A proline near the start of a short helix sat at the center of the binding site on the target, an OB fold (BOF) protein from Gammaproteobacteria. Around it lay loops rich in glycine and proline, and a pair of arginines.

Target sequence: MSYRKNLQPALLALFLVCMAQAASAHHGWSGNTAGEIEITGVVETGVSLSGPHGTMQIRDDEGQLWDITLAPGPRTHRSGLKESTVPLGETVTVQGQRNEDMEMYEAKVRRVIWNGKEFDVYPPK

The starting design was a three-helix minibinder of 67 residues: MANLTEEEALRMLVAYLYYVLLHGGDPEGLEARINAALRENFSAKQRARLWRRAFEMVMEMDRRRRQ

Predicted starting complex, target first:
Amino acid sequence: MSYRKNLQPALLALFLVCMAQAASAHHGWSGNTAGEIEITGVVETGVSLSGPHGTMQIRDDEGQLWDITLAPGPRTHRSGLKESTVPLGETVTVQGQRNEDMEMYEAKVRRVIWNGKEFDVYPPK
Amino acid sequence: MANLTEEEALRMLVAYLYYVLLHGGDPEGLEARINAALRENFSAKQRARLWRRAFEMVMEMDRRRRQ
């Protein structure tokens, strides 16, 4: 009897600790701002322009892999962000909007920053 | 767009990609409708090939226009 009652508080405490660790590990940029996100990571899958949108994958410094959606291919290419522009293993910073589903690590990105250069795939009007 | 041929699909994708290139936005969710039509008519491999071909054609069109 006592054992089973004590188990519920321990499970709740474990859950709260996991929530605190997740918040601490992210440093507050993802999902904590007005819909904007900035991600810095290492390119694991380079820019591809052969689908309905340009795509890439980057891994952040916490080991999380992010799926990045860019503009459609010709638009992304015109920004200077071509399939050959950023080598694998390079560090980039991307700026845009995160998927509202916090279990999905996806972002629609308007700007990629690499080596001091800015590629505005959705430039301001 | 049931029974869409590859040639018709290619023309549609080229027009869409060229429009977005010139105007910078997706007009009223047109991409979603295009992708739905492609899924109804083509395999994943065929769709990837069509998008790649459309991309290449638009880049060639843009290069000629800008010269």

That proline, target P74, was touched by binder L17, L21, F55, V58 and M59. Each variant introduced substitutions into the running best, initially this starting design, and was compared with it. All structures were modeled, and the effects on binding are estimates that no experiment has checked.

The first variant combined L17M and R66P. Binder L17 had rested on target P74, and R66 had sat near the like charge of target R78. The pair was predicted to impair binding. M17 added target P72 and P66 made no lasting contact, but the binder shifted and its R52 left target S50. Proline may have disturbed the helix end enough to outweigh any relief from repulsion.

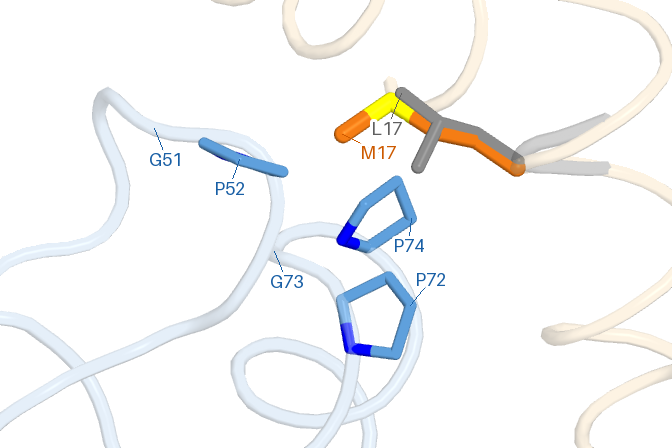
L17M near target P72 and P74, with the old side chain gray, the new one orange and target residues blue. Each close-up shows one of several predicted models, with close polar atoms joined by dashes; the text counts only contacts that most of the models share.

Next came W51F and R52K. Binder W51 had lain against target G51 and P52, while R52 touched target S50 and formed a salt bridge with E83. This variant came out far behind in the prediction. F51 kept both partners, but K52 held neither, suggesting that positive charge alone could not replace arginine's reach.

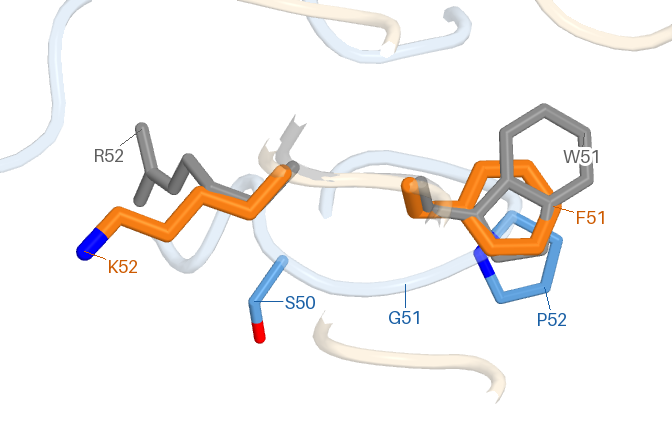
W51F and R52K beside target S50, G51 and P52.

W51F was then paired with R52L, changing the same contacts with the target's S50 to P52 loop and E83. The combination was expected to reduce affinity. L52 found no stable partner, although binder N35 reached target P52. The lost salt bridge was a plausible cost, but the contacts did not clearly explain why this pair suffered less than the previous one.

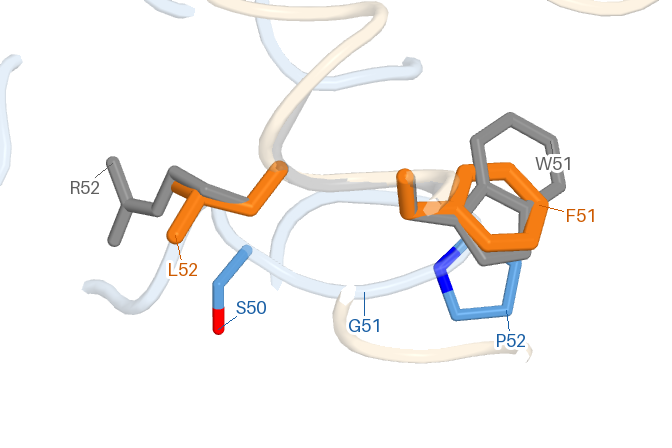
W51F and R52L beside target S50, G51 and P52.

Another variant joined W51F to F55M, where binder F55 had touched target L49, G73, P74 and H77. It fell behind in the prediction. M55 kept all but H77, and F51 stayed on the loop. Tryptophan's broader ring may have covered that loop better, though W51F was never tried alone.

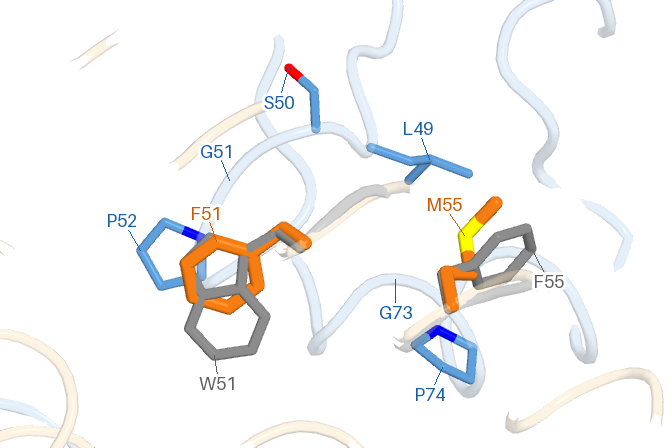
W51F and F55M with target L49, G51, P52 and P74.

L17Y and F55N changed two binder residues that shared target P74, with F55 also reaching L49, G73 and H77. Together they were predicted to improve binding, and both entered the running best. Y17 kept P74 and hydrogen bonded to the target backbone at G51 and P52, while N55 gave up L49 but bonded to target H77. Tyrosine probably suited a spot offering both a proline ring and exposed backbone.

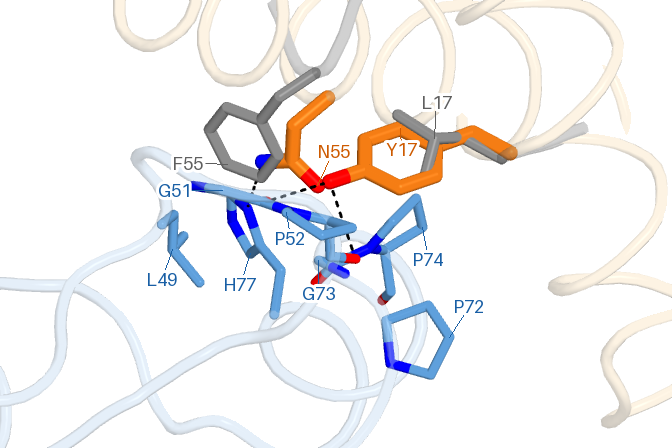
L17Y and F55N among target G51, P52, P74 and H77.

Y17Q and L21I followed, replacing that backbone-bonded tyrosine and a leucine lying against target P74, R75 and R78. A large reduction in affinity was expected. Q17 retained the bond to target P52 but lost G51, I21 lost target R75, and binder N55 exchanged partners. The ring and the leucine's shape may both have helped seat the first helix.

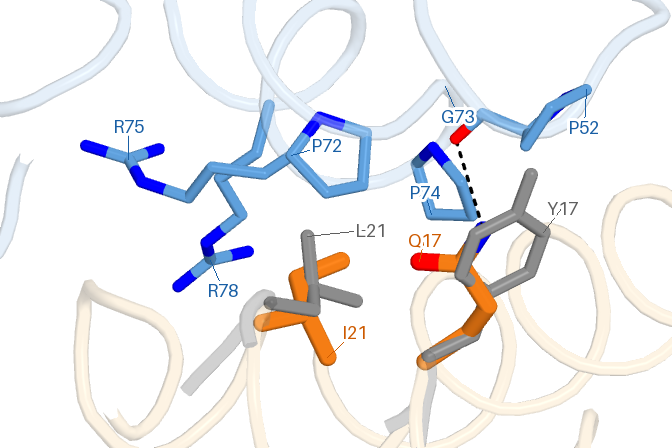
Y17Q and L21I near target P52, P74, R75 and R78.

In the variant carrying V20D and G29E, the old valine had touched target P72 and made a backbone hydrogen bond to R75, while the glycine had no regular partner. This design came out ahead in the prediction and became the running best. D20 kept P72 and formed a salt bridge with target R75, a likely source of the gain. E29 made no lasting contact, but the repositioned binder also reached target L7, M19 and G28.

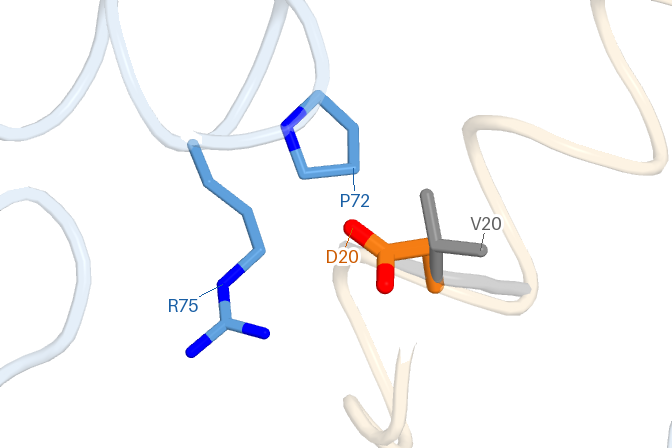
V20D beside target P72 and R75.

E8L and E31P removed two glutamates. Binder E8 had no steady partner, whereas E31 touched target P52 and hydrogen bonded to H53. The substitutions were predicted to impair binding. L8 remained unengaged, and P31 only grazed P52. Proline could not supply the hydrogen bond and may also have strained the second helix.

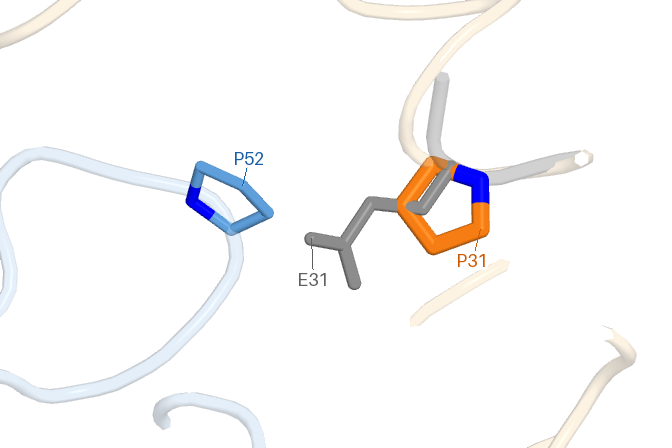
E31P next to target P52.

N55Y and V58F placed rings in the third helix, where N55 had touched target G73 and P74, and V58 just P74. They were expected to enhance affinity, and both were carried forward. Y55 added target L49, F58 stayed on P74, and a shift brought binder Y16 onto target P52 and P72 as Y17 let go of P52. Fuller packing around the prolines probably helped, though neither substitution could be credited alone.

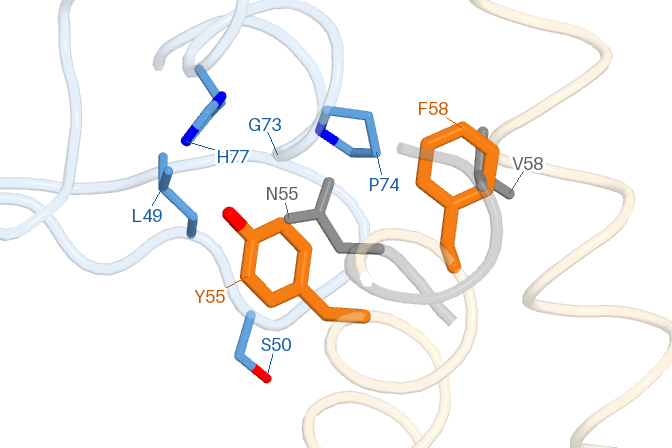
N55Y and V58F with target L49, G73 and P74.

The next pair was R52N and M59L. Binder R52 had engaged target S50 and E83, and M59 had spanned target P74 and H77. The prediction put this variant far behind. N52 merely touched S50, without the hydrogen bond or salt bridge, and L59 kept only H77. Both side chains seemed too short for their predecessors' roles.

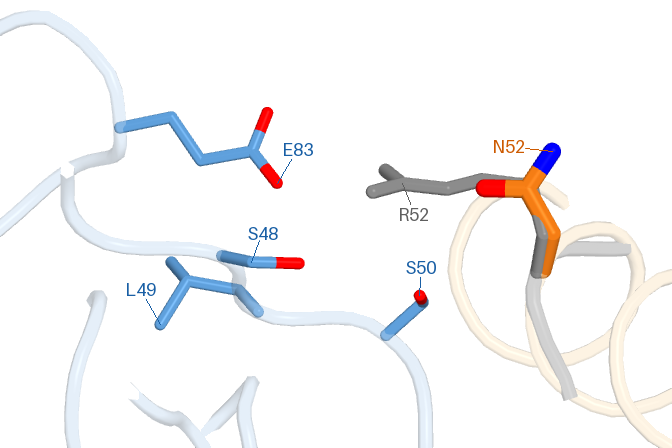
R52N near target S50 and E83.

D20V and Y55F restored two starting residues. Binder D20 had paired with target R75, and Y55 had covered target L49, G73 and P74. Reverting them was predicted to impair binding. F55 kept those partners and added target S50, whereas V20 held only target P72, pointing to the lost charge pair as the likelier cause.

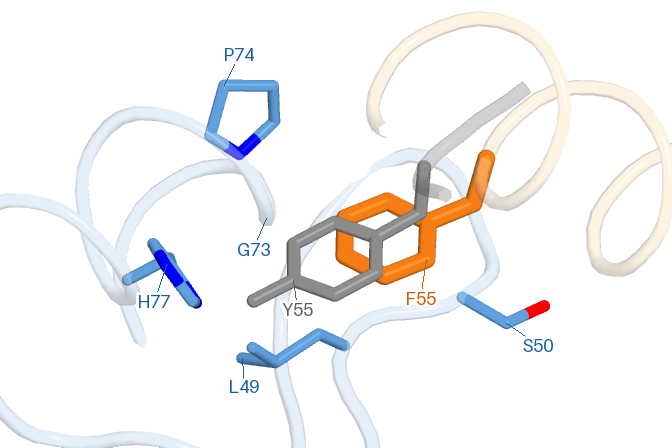
Y55F among target L49, S50, G73 and P74.

Y16F and D20Q altered the binder tyrosine bonded to the backbone of target P52 and the aspartate paired with target R75. Affinity was expected to drop. F16 still touched P52 but lost the bond and target P72, while Q20 kept only P72. The hydroxyl and the negative charge probably offered what similar shapes could not.

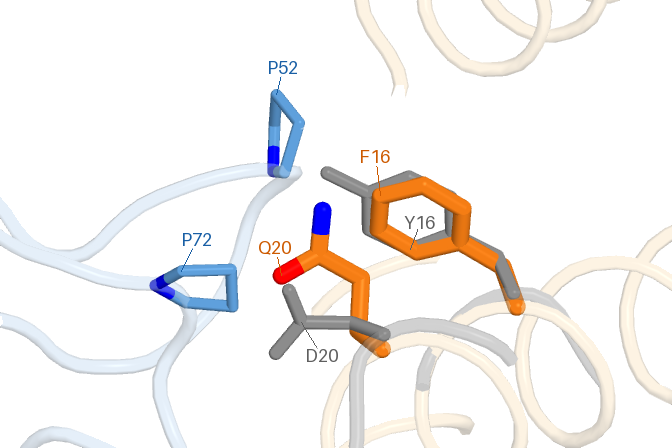
Y16F and D20Q beside target P52 and P72.

Y17L came with E28P. Binder Y17 had bonded to the backbone of target G51 and touched P72 and P74, while E28 had hydrogen bonded to target W29 and S30. The pair was predicted to impair binding severely. L17 retained only P74, P28 disengaged, and binder Y16 lost its hold too. Removing polar anchors on two target loops likely unseated the binder.

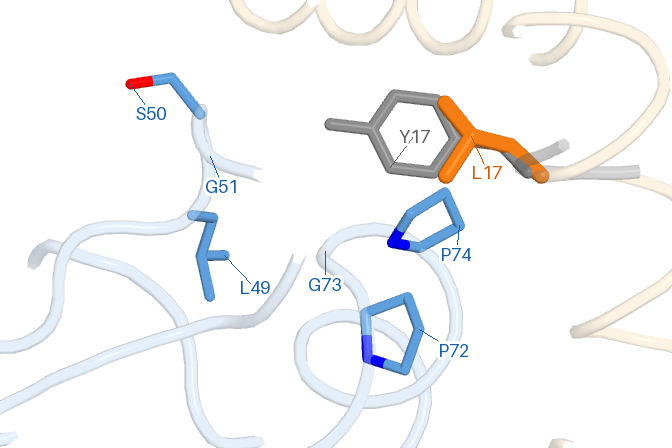
Y17L near target G51, P72 and P74.

L21S and R52Q shortened binder residues that had reached target P74, R75 and R78, and target S50 and E83, respectively. This variant came out behind in the prediction. S21 only brushed R78, and Q52 bonded to S50 but lost E83. A neutral hydrogen bond apparently could not make up for the missing packing and salt bridge.

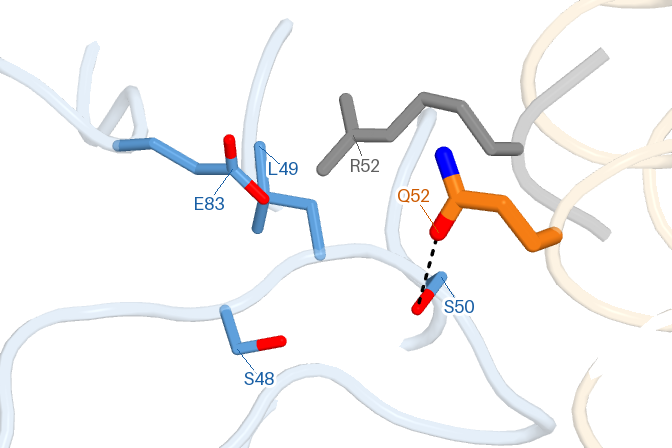
R52Q near target S50 and E83.

D20L and Y55F revisited the binder's salt bridge to target R75 and its ring against target L49, G73 and P74. They were expected to reduce affinity sharply. F55 preserved the ring's contacts, but L20 lost R75, and binder Y16 and Y17 slipped off target P72. A hydrophobic side chain again seemed a poor partner for the arginine.

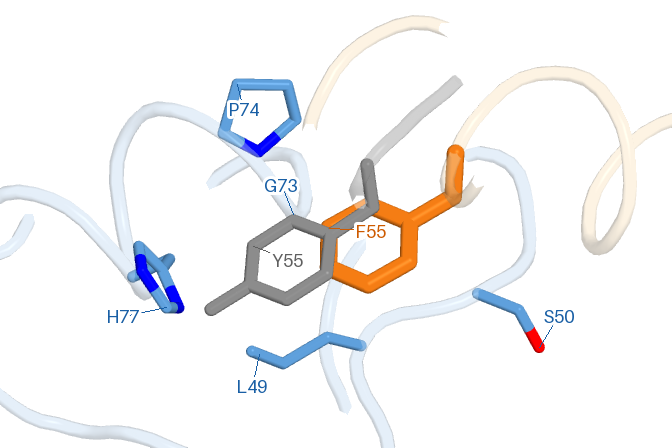
Y55F with target L49, G73 and P74.

With E28A and F58S, the affected contacts were binder E28's with target G28, W29 and S30, and F58's with target P74. The design trailed the running best in the prediction. A28 lost the loop entirely, while S58 still touched P74. Missing hydrogen bonds and thinner cover over the proline could each have contributed.

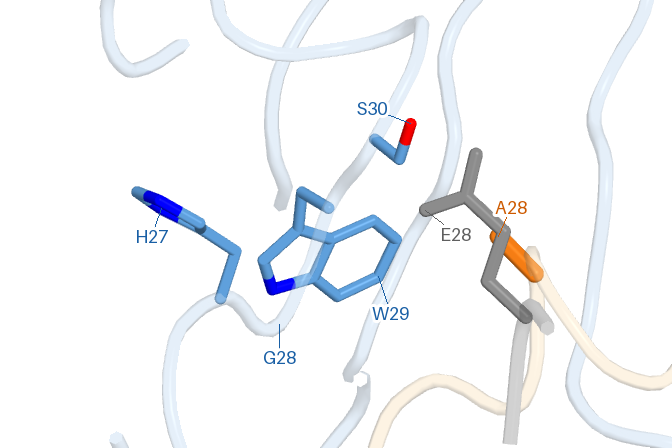
E28A beside target G28, W29 and S30.

R33F and W51Y replaced a binder arginine resting on target C18 and the tryptophan on target G51 and P52. Binding was predicted to be greatly impaired. F33 added target L14 and Y51 kept both partners, so the local contacts explained little. The cost may have been indirect, since binder Y16 and Y17 lost their bonds to the target backbone.

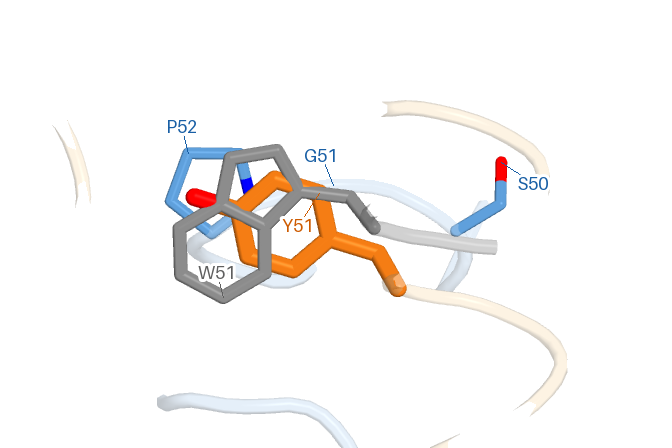
W51Y against target S50, G51 and P52.

W51Y was also combined with Y55M, at binder positions covering target G51 and P52, and target L49, G73 and P74. This variant landed far behind in the prediction. Those contacts survived and Y51 added target S50, yet binder Y16 and Y17 again lost their backbone bonds. The repetition suggested that tryptophan helped align the loop with these tyrosines.

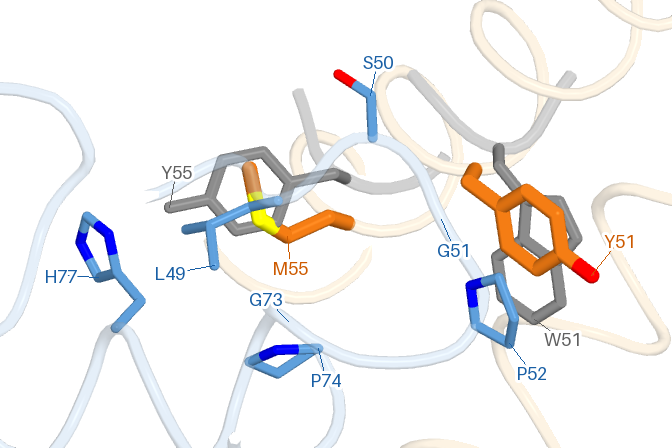
W51Y and Y55M among target L49, G51, P52 and P74.

L21W and W51Q changed the binder leucine against target P74, R75 and R78 and the tryptophan against target G51 and P52. A steep loss of affinity was expected. W21 lost R75, Q51 lost P52, and binder D62 lost its salt bridge to target R78. Bulk at position 21 may have displaced that arginine, while glutamine offered the proline no ring.

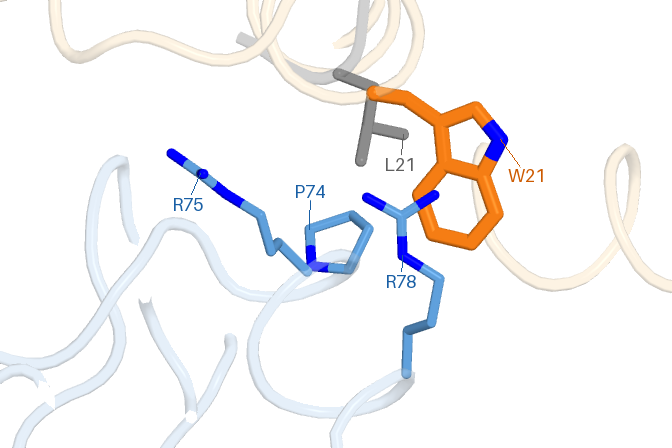
L21W beside target P74, R75 and R78.

The best design overall carried L17Y, V20D, G29E, F55Y (by way of asparagine) and V58F. It came out far ahead of the start in the prediction, with a confidently modeled interface.

Final sequence: MANLTEEEALRMLVAYYYYDLLHGGDPEELEARINAALRENFSAKQRARLWRRAYEMFMEMDRRRRQ

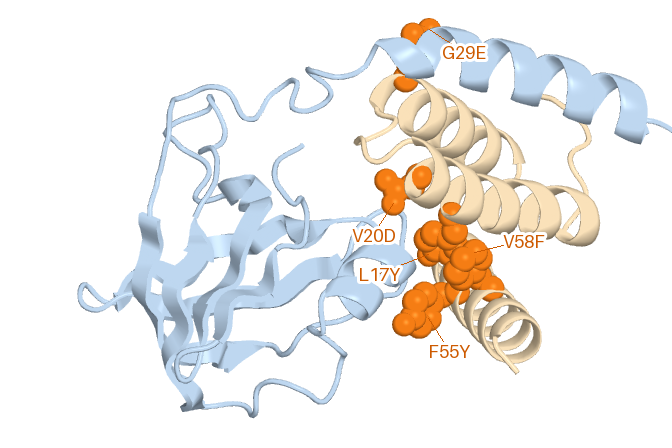
The final complex, with the target pale blue, the binder pale orange and side chains that differ from the start as orange spheres.

Against this target, the predictions favored a binder that covered the prolines while hydrogen bonding to the nearby backbone. That meant tyrosines at binder positions 16 and 17 and tryptophan at 51 for target G51 and P52, with binder L21, Y55, F58 and M59 surrounding target P74. Around this core they favored complementary charges, pairing binder D20 with target R75, binder R52 with target E83 and binder D62 with target R78. Binder glutamates 28 and 31 added hydrogen bonds to target W29, S30 and H53.

Because substitutions came in pairs, these individual preferences remained inferences. The predictions disfavored variants that replaced binder W51 or R52, even conservatively, neutralized D20, reshaped L21, removed the tyrosine at 16 or 17, or put proline into a helix.